# Reading a nanobody interface through its mutations

The starting design is a 116-residue nanobody that sits across helices and strands of its target, an ABM domain-containing protein. Nothing here is measured: structures and binding effects all come from computation.

Target sequence: MDVSVYTLGIWLVKPGHEDDFVKAWKDMADRTHKDYPGGRGLLMRDRDVPNRFISTGPWASLEQVEQWRASAAFTEGLASVRDIIEHFEPHTLDEAATIG

Starting nanobody: EVQLQASGGGLVQAGGSLRLSCAASRSLNSIFWTGWYRQAPGKQRELVASIFSDGFTLYPDSVKGRFAISRDNAENTVYLQMNSLKPEDTAVYYCNTITLSSREFWGQGTQVTVSS

Predicted starting complex, target first:
């Protein structure tokens, strides 16, 4: 798959709920991957701020991101973490440069 | 092209209220997400409220129960109601939107100053 569009999420999780969040995020991501099989999605934990996470996912097109944001996979996934997160900041990014 | 006009800042005494507005030049029907950020001098920009197209809202604990974000599709405007204001709420407040097609737009800041 040729990928030049990424979503990125910055998550602030209520302290003590980090493991529950990782499980819920993975469930949402697995559901998303069934509908949009693509490249590698990641959830990364900030080493310095233990309740902050960054998620990324590659997409074939902006149209797929738009479809996903309206989908049950996204809306129900976000609802499943509603009570354990303080903050969610979404971004959509174009690839500007690569190495390797 | 979407233009955002933020307004409603000013000087208010501690315990007071302000309502910030973020007016869009086009229909909000295509907007997926709106966030209000603040930045005090020497500090990093901080997200203090967000609202999704389905009406879902999020707040950090520092403002929860005091701030309320809402949207008015007839006015093409997103509001931030700020109650029980404290001196530490003093900052420049910015609005940001992301459309369903993933285009991001920022408004200019509006100054909020809370005196003790």
């Amino acid at each position: 798959m040729d990928v030049s569009v990424y979503t990125l999420g910055i998550w602030l999780v209520k302290p003590g709920h980090e493991d529950d969040f990782v499980k819920a995020w993975k469930d949402m991501a697995d559901r998303t991957h069934k509908d949009y099989p693509g490249g590698r999605g990641l959830l990364m934990r900030d080493r310095d701020v233990p309740n902050r996470f960054i998620s990324t996912g590659p997409w074939a097109s902006l149209e797929q991101v738009e479809q996903w944001r309206a989908s049950a996979a996204f809306t129900e996934g976000l609802a499943s973490v509603r009570d354990i997160i303080e903050h969610f900041e979404p971004h959509t990014l174009d690839e500007a440069a690569t190495i390797g | 092209e979407v233009q955002l006009q933020a307004s409603g800042g000013g000087l208010v005494q501690a315990g007071g209220s302000l309502r910030l507005s973020c007016a869009a030049s086009r229909s909000l029907n295509s907007i997926f997400w709106t966030g209000w950020y603040r930045q005090a001098p020497g500090k990093q920009r901080e997200l203090v409220a967000s609202i999704f197209s389905d009406g879902f809202t999020l707040y950090p604990d520092s403002v929860k129960g005091r701030f309320a974000i809402s949207r008015d599709n007839a006015e093409n405007t997103v509001y931030l109601q700020m109650n029980s204001l404290k001196p530490e709420d003093t900052a420049v407040y910015y609005c940001n939107t992301i459309t369903l097609s993933s285009r991001e737009f920022w408004g200019q800041g509006t100054q909020v100053t809370v005196s003790s």

Numbering is sequential along each chain, not an antibody scheme. The nanobody's CDR1 lies over the target's Pro90, CDR2 spans helical Leu78 and strand residue Phe88, and CDR3 reaches Arg69 and Thr92. The framework meets the target's His87 and Glu89. Mutations are always in the nanobody, and each variant is built on and compared with the running best, initially this design.

## 1. Ser50Thr + Phe52Asn

In CDR2, Ser50 grazes the target's Phe88, while Phe52 rests on Leu78 and Phe88. What happens with a small amide replacing the ring?

Result: Predicted binding is weaker, with no reliable placement. Asparagine probably covers these hydrophobic residues poorly, though Thr50 may contribute.

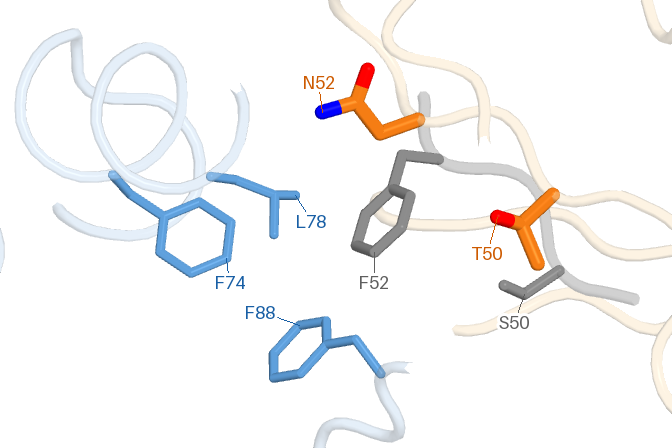
Ser50Thr + Phe52Asn near the target's Phe74, Leu78 and Phe88, with old side chains gray, new ones orange and target residues blue. Each close-up shows one of several predicted models, with close polar atoms joined by dashes; the discussion ignores those that don't recur across predictions.

## 2. Ser102Gln

Ser102 in CDR3 hydrogen-bonds to the target's Arg69 and Thr92. Does a longer polar side chain matter?

Result: Predicted binding is essentially unchanged, so the starting design stays. Glutamine keeps the Thr92 bond and trades Arg69 for contact with Val65, apparently an even exchange.

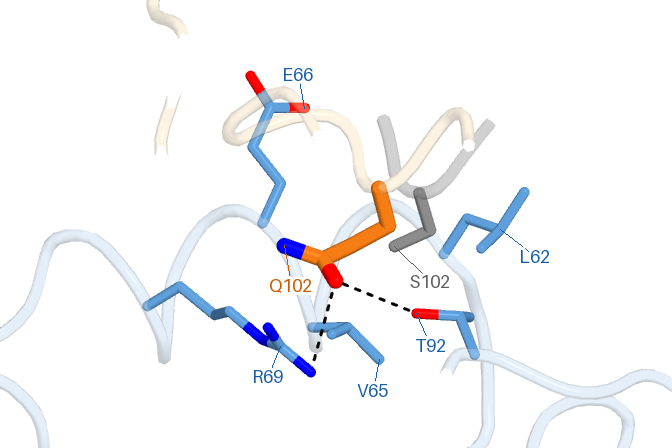
Ser102Gln among the target's Val65, Arg69 and Thr92.

## 3. Tyr59Phe + Ser102Leu

Tyr59 in CDR2 brushes the target's Glu86, and Ser102 bonds to Arg69 and Thr92. What if both lose their hydroxyls?

Result: The pair weakens predicted binding and leaves the pose uncertain. Leucine's side chain cannot hydrogen-bond, a plausible but unisolated cause.

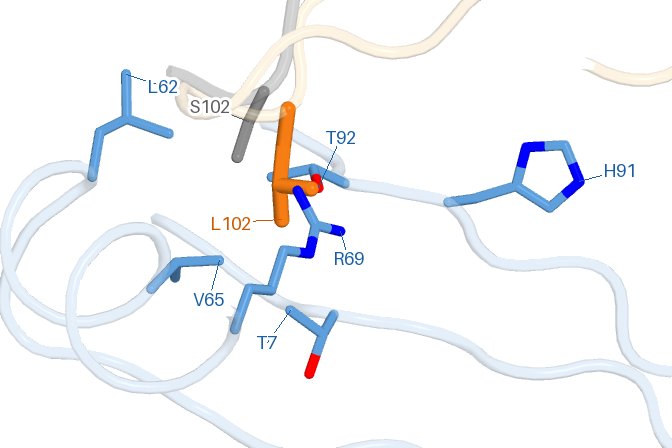
Ser102Leu, laid onto the earlier design's pose, near the target's Val65, Arg69 and Thr92.

## 4. Phe32Asp + Trp33Val

In CDR1, Phe32 lies against the target's Arg69, Phe74 and Pro90, and Trp33 also touches Pro90. How do smaller replacements fare?

Result: Predicted binding is weaker, and no convincing complex emerges. Removing both rings probably uncovers Pro90 and puts a charge beside hydrophobic Phe74.

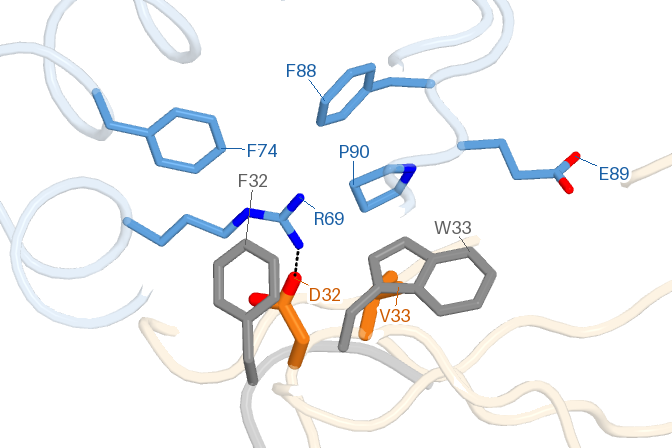
Phe32Asp + Trp33Val near the target's Arg69, Phe74 and Pro90.

## 5. Phe32Trp + Leu100Phe

Phe32 contacts the target's Arg69, Phe74 and Pro90, while CDR3's Leu100 only skims Glu66 and Arg69. What does enlarging both do?

Result: Predicted binding is stronger, making this the running best. Trp32 keeps all three partners, Phe100 settles against Glu66, and the nanobody's Thr99 gains a backbone hydrogen bond to Arg69. Broader rings may fill the space better, though the two share the credit.

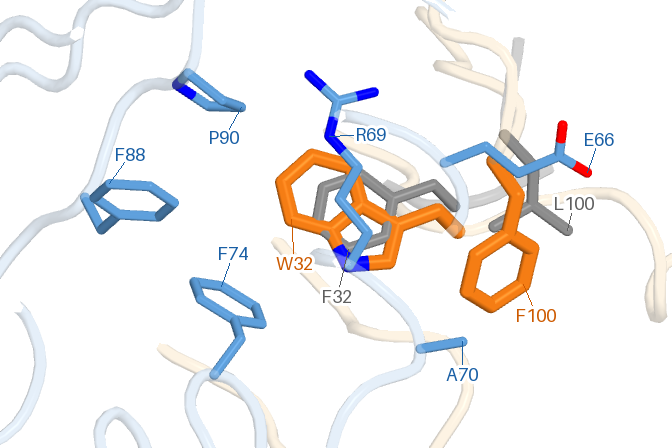
Phe32Trp + Leu100Phe beside the target's Glu66, Arg69, Phe74 and Pro90.

## 6. Trp32Gln

Trp32 now covers the target's Arg69, Phe74 and Pro90. Can glutamine stand in?

Result: Predicted binding becomes much weaker, without a dependable pose. This lone mutation suggests that the site needs a broad ring, which can lie against arginine, phenylalanine and proline alike.

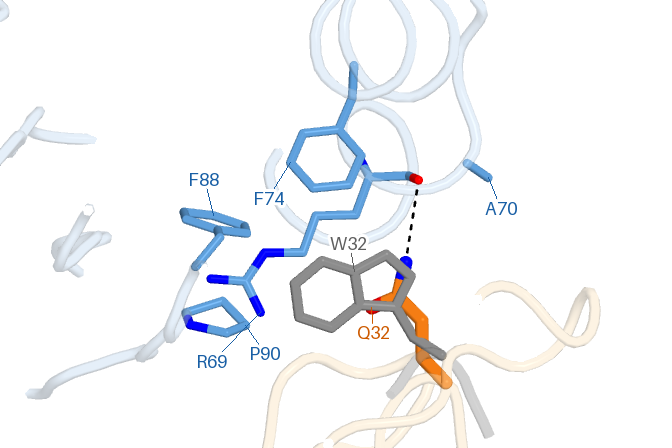
Trp32Gln facing the target's Arg69, Phe74 and Pro90.

## 7. Phe52Ala + Thr99Trp

Phe52 now touches the target's Phe74, Leu78 and Phe88, and Thr99's backbone bonds to Arg69. What if bulk shifts from CDR2 to CDR3?

Result: Much weaker binding is predicted, and placement is unresolved. Alanine may leave a hydrophobic gap, or tryptophan may disturb CDR3.

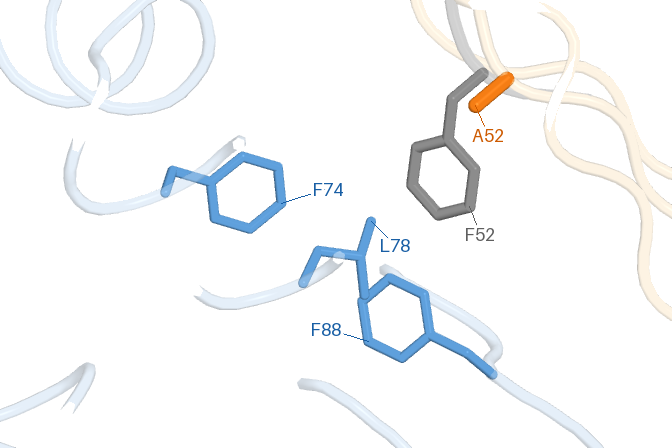
Phe52Ala by the target's Phe74, Leu78 and Phe88.

## 8. Phe52Ile + Thr99Asp

Phe52 still covers that hydrophobic patch, and Thr99 still bonds to the target's Arg69. How do a branched hydrocarbon and an acid compare?

Result: Again predicted binding is far weaker, with no trustworthy pose. Isoleucine may lack the ring's reach, but Asp99 could equally be responsible.

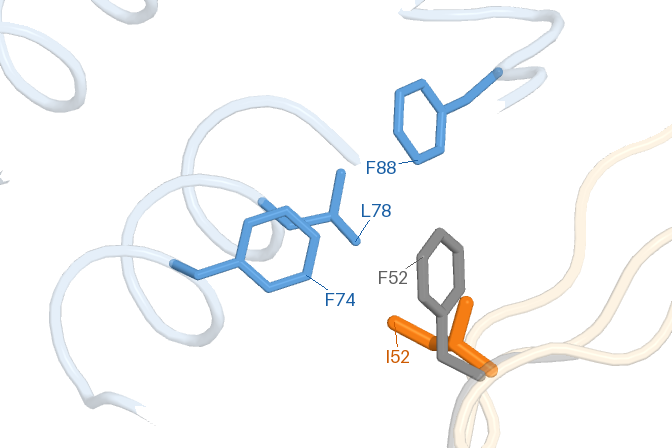
Phe52Ile opposite the target's Phe74, Leu78 and Phe88.

## 9. Ser102Ile

Ser102 bonds to the target's Arg69 and touches Thr92. What does a hydrophobic side chain offer?

Result: The model predicts weaker binding. Isoleucine touches Leu62, Val65, Arg69 and Thr92, but Arg69 loses its bonds to both this position and Thr99. Since glutamine was tolerated, keeping some polar bond here probably matters more than added contact.

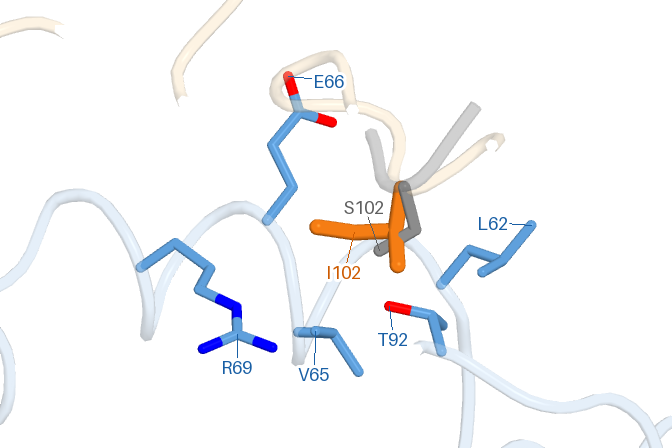
Ser102Ile among the target's Leu62, Val65, Arg69 and Thr92.

## 10. Phe52Tyr + Ser102Gly

Phe52 meets the target's Phe74, Leu78 and Phe88, and Ser102 bonds to Arg69. What if one gains a hydroxyl and the other loses its side chain?

Result: Predicted binding is weaker. Tyr52 loses Phe88, Gly102 hardly reaches the target, and Thr99's bond disappears. These losses seem to outweigh a new contact between the nanobody's Phe56 and the target's Ala79.

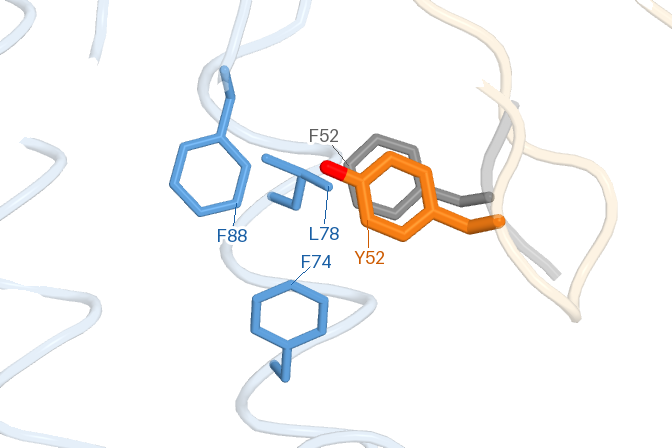
Phe52Tyr with the target's Phe74, Leu78 and Phe88.

## 11. Ser30Lys + Trp33Phe

In CDR1, Ser30 has no lasting target contact, and Trp33 leans on the target's Pro90. What follows from an added charge and a smaller ring?

Result: Predicted binding is much stronger, and this becomes the running best. Lys30 makes no consistent contact, Phe33 keeps Pro90, and Phe100 gains a backbone hydrogen bond to Arg69. The smaller ring may let the loops settle, but the contacts explain neither the gain's size nor each mutation's share.

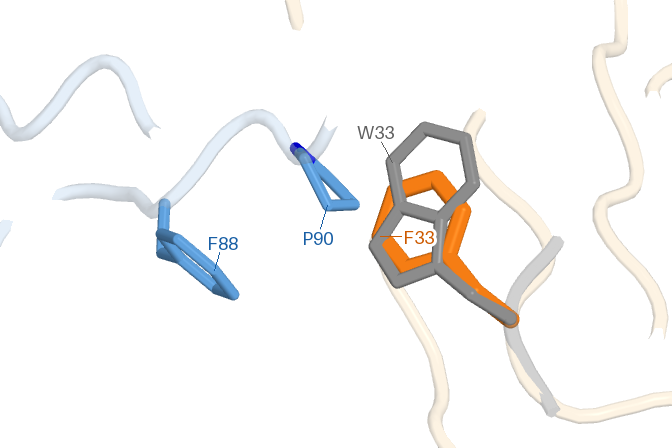
Trp33Phe near the target's Phe88 and Pro90.

## 12. Phe56Arg + Phe100Ile

Phe56 in CDR2 touches the target's Leu78 and Arg82, while Phe100 rests on Arg69 and Ala70 and bonds to Arg69. What if both rings go?

Result: The variant is far weaker in predicted binding. Arg56 bonds to Thr75's backbone instead, Ile100 merely grazes Glu66, and Phe52 loses Phe74. Lost packing likely outweighs the gains, which include a salt bridge from the nanobody's Asp61 to the target's Lys14.

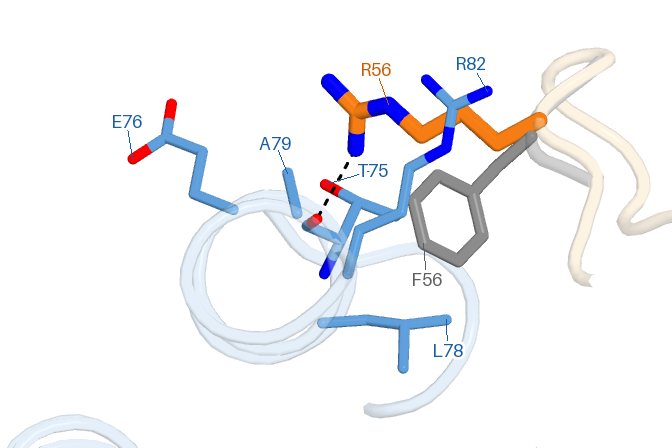
Phe56Arg near the target's Thr75, Leu78, Ala79 and Arg82.

## 13. Trp32Ile + Phe56Leu

Trp32 covers the target's Arg69, Phe74 and Pro90, and Phe56 meets Leu78 and Arg82. Can aliphatic side chains do these jobs?

Result: Predicted binding turns much weaker, with no settled pose. Given variant 6, losing Trp32 is the likelier cause, so leucine at 56 remains unjudged.

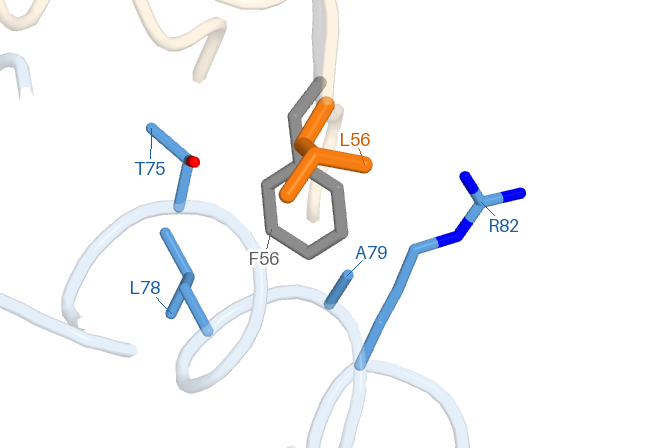
Phe56Leu beside the target's Leu78, Ala79 and Arg82.

## 14. Trp32Phe + Ser102Asp

Trp32 and Ser102 both contact the target's Arg69. What about restoring phenylalanine and offering the arginine an acid?

Result: The prediction is much weaker binding and an uncertain placement. Phe32 held a pose in the starting design, so aspartate is suspect, perhaps because the target's Glu66 lies nearby. The smaller ring may also cost something.

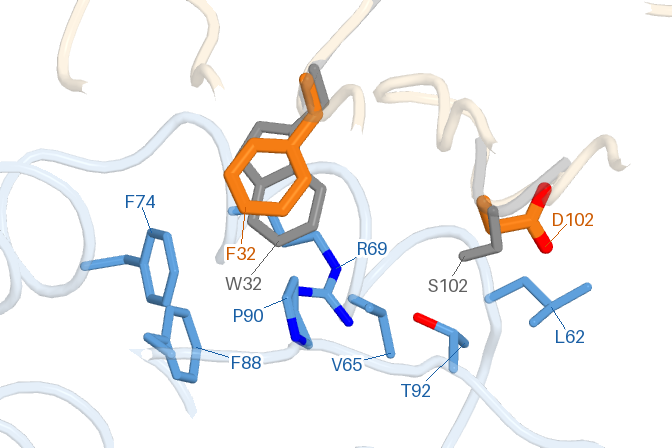
Trp32Phe + Ser102Asp around the target's Arg69, Phe74, Pro90 and Thr92.

## 15. Phe56Ile

Phe56 lies on the target's Leu78 and Arg82. How does isoleucine alone compare?

Result: Stronger predicted binding makes this the running best. Ile56 keeps both partners and adds Ala79. The nanobody's Leu58 reaches Arg82 and Tyr59 forms a backbone-to-backbone hydrogen bond with Glu86, although Ser102 loses Thr92. A compact side chain apparently lets CDR2 sit closer.

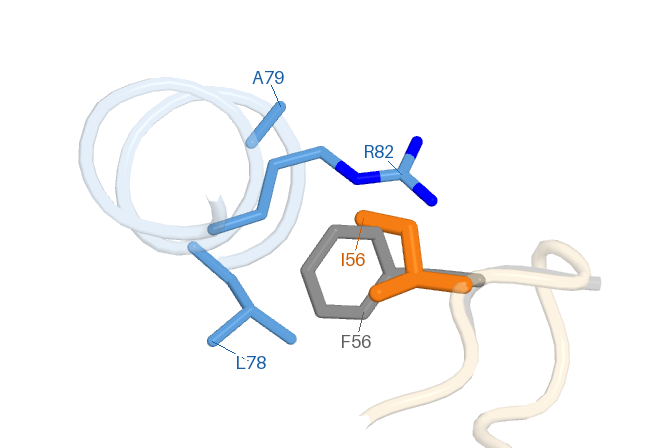
Phe56Ile against the target's Leu78, Ala79 and Arg82.

## 16. Phe33Asn + Tyr59Trp

Phe33 touches the target's Pro90, and Tyr59's backbone pairs with Glu86. What does shrinking one and enlarging the other do?

Result: Predicted binding is far weaker. Asn33 lets go of Pro90, and Trp59 loses the backbone bond, only brushing Arg82. Despite new contacts elsewhere, the nanobody's Tyr37, Leu47 and Leu58 lose packing on Glu89 or His87, suggesting a loosened hold on the strand.

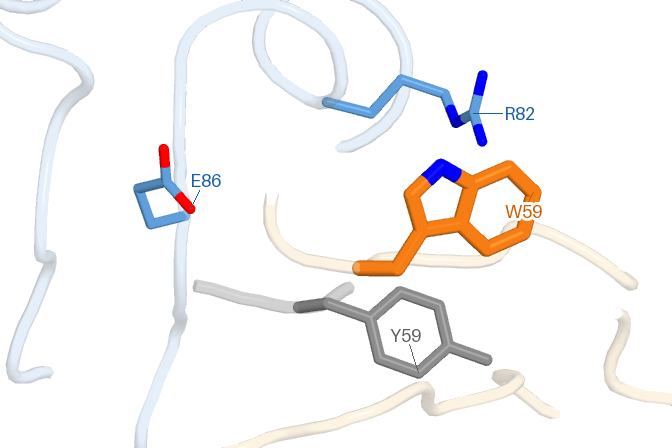
Tyr59Trp near the target's Arg82 and Glu86.

## What this target wants

The overall best is variant 15, carrying Ser30Lys + Phe32Trp + Trp33Phe + Phe56Ile + Leu100Phe. Its modelled interface is confident, and its predicted binding is much stronger than the starting design's.

Final nanobody: EVQLQASGGGLVQAGGSLRLSCAASRSLNKIWFTGWYRQAPGKQRELVASIFSDGITLYPDSVKGRFAISRDNAENTVYLQMNSLKPEDTAVYYCNTITFSSREFWGQGTQVTVSS

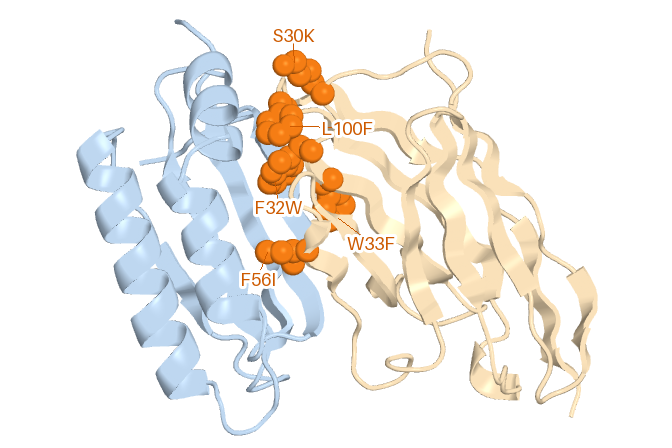
The final complex, with the target pale blue, the nanobody pale orange and side chains that differ from the start as orange spheres.

The predictions favor aromatic residues at the nanobody's core positions: Trp32 against the target's Arg69, Phe74 and Pro90, Phe33 on Pro90, Phe52 over Phe74, Leu78 and Phe88, and Phe100 beside Arg69 and Ala70. Among these, only position 32 is tested alone.

They also favor compact, hydrophobic isoleucine at 56, against the target's Leu78, Ala79 and Arg82, and a neutral hydrogen-bonding side chain at 102. Along the target's strand, the best design keeps Tyr59's backbone bond to Glu86, Leu47 and Leu58 on His87, and Tyr37 and Arg45 at Glu89, the latter through a salt bridge.

They disfavor glutamine at 32 and isoleucine at 102. With less certainty, because those mutations come in pairs, they argue against replacing Phe52, removing the rings at 33 or 100, or placing an acid at 102.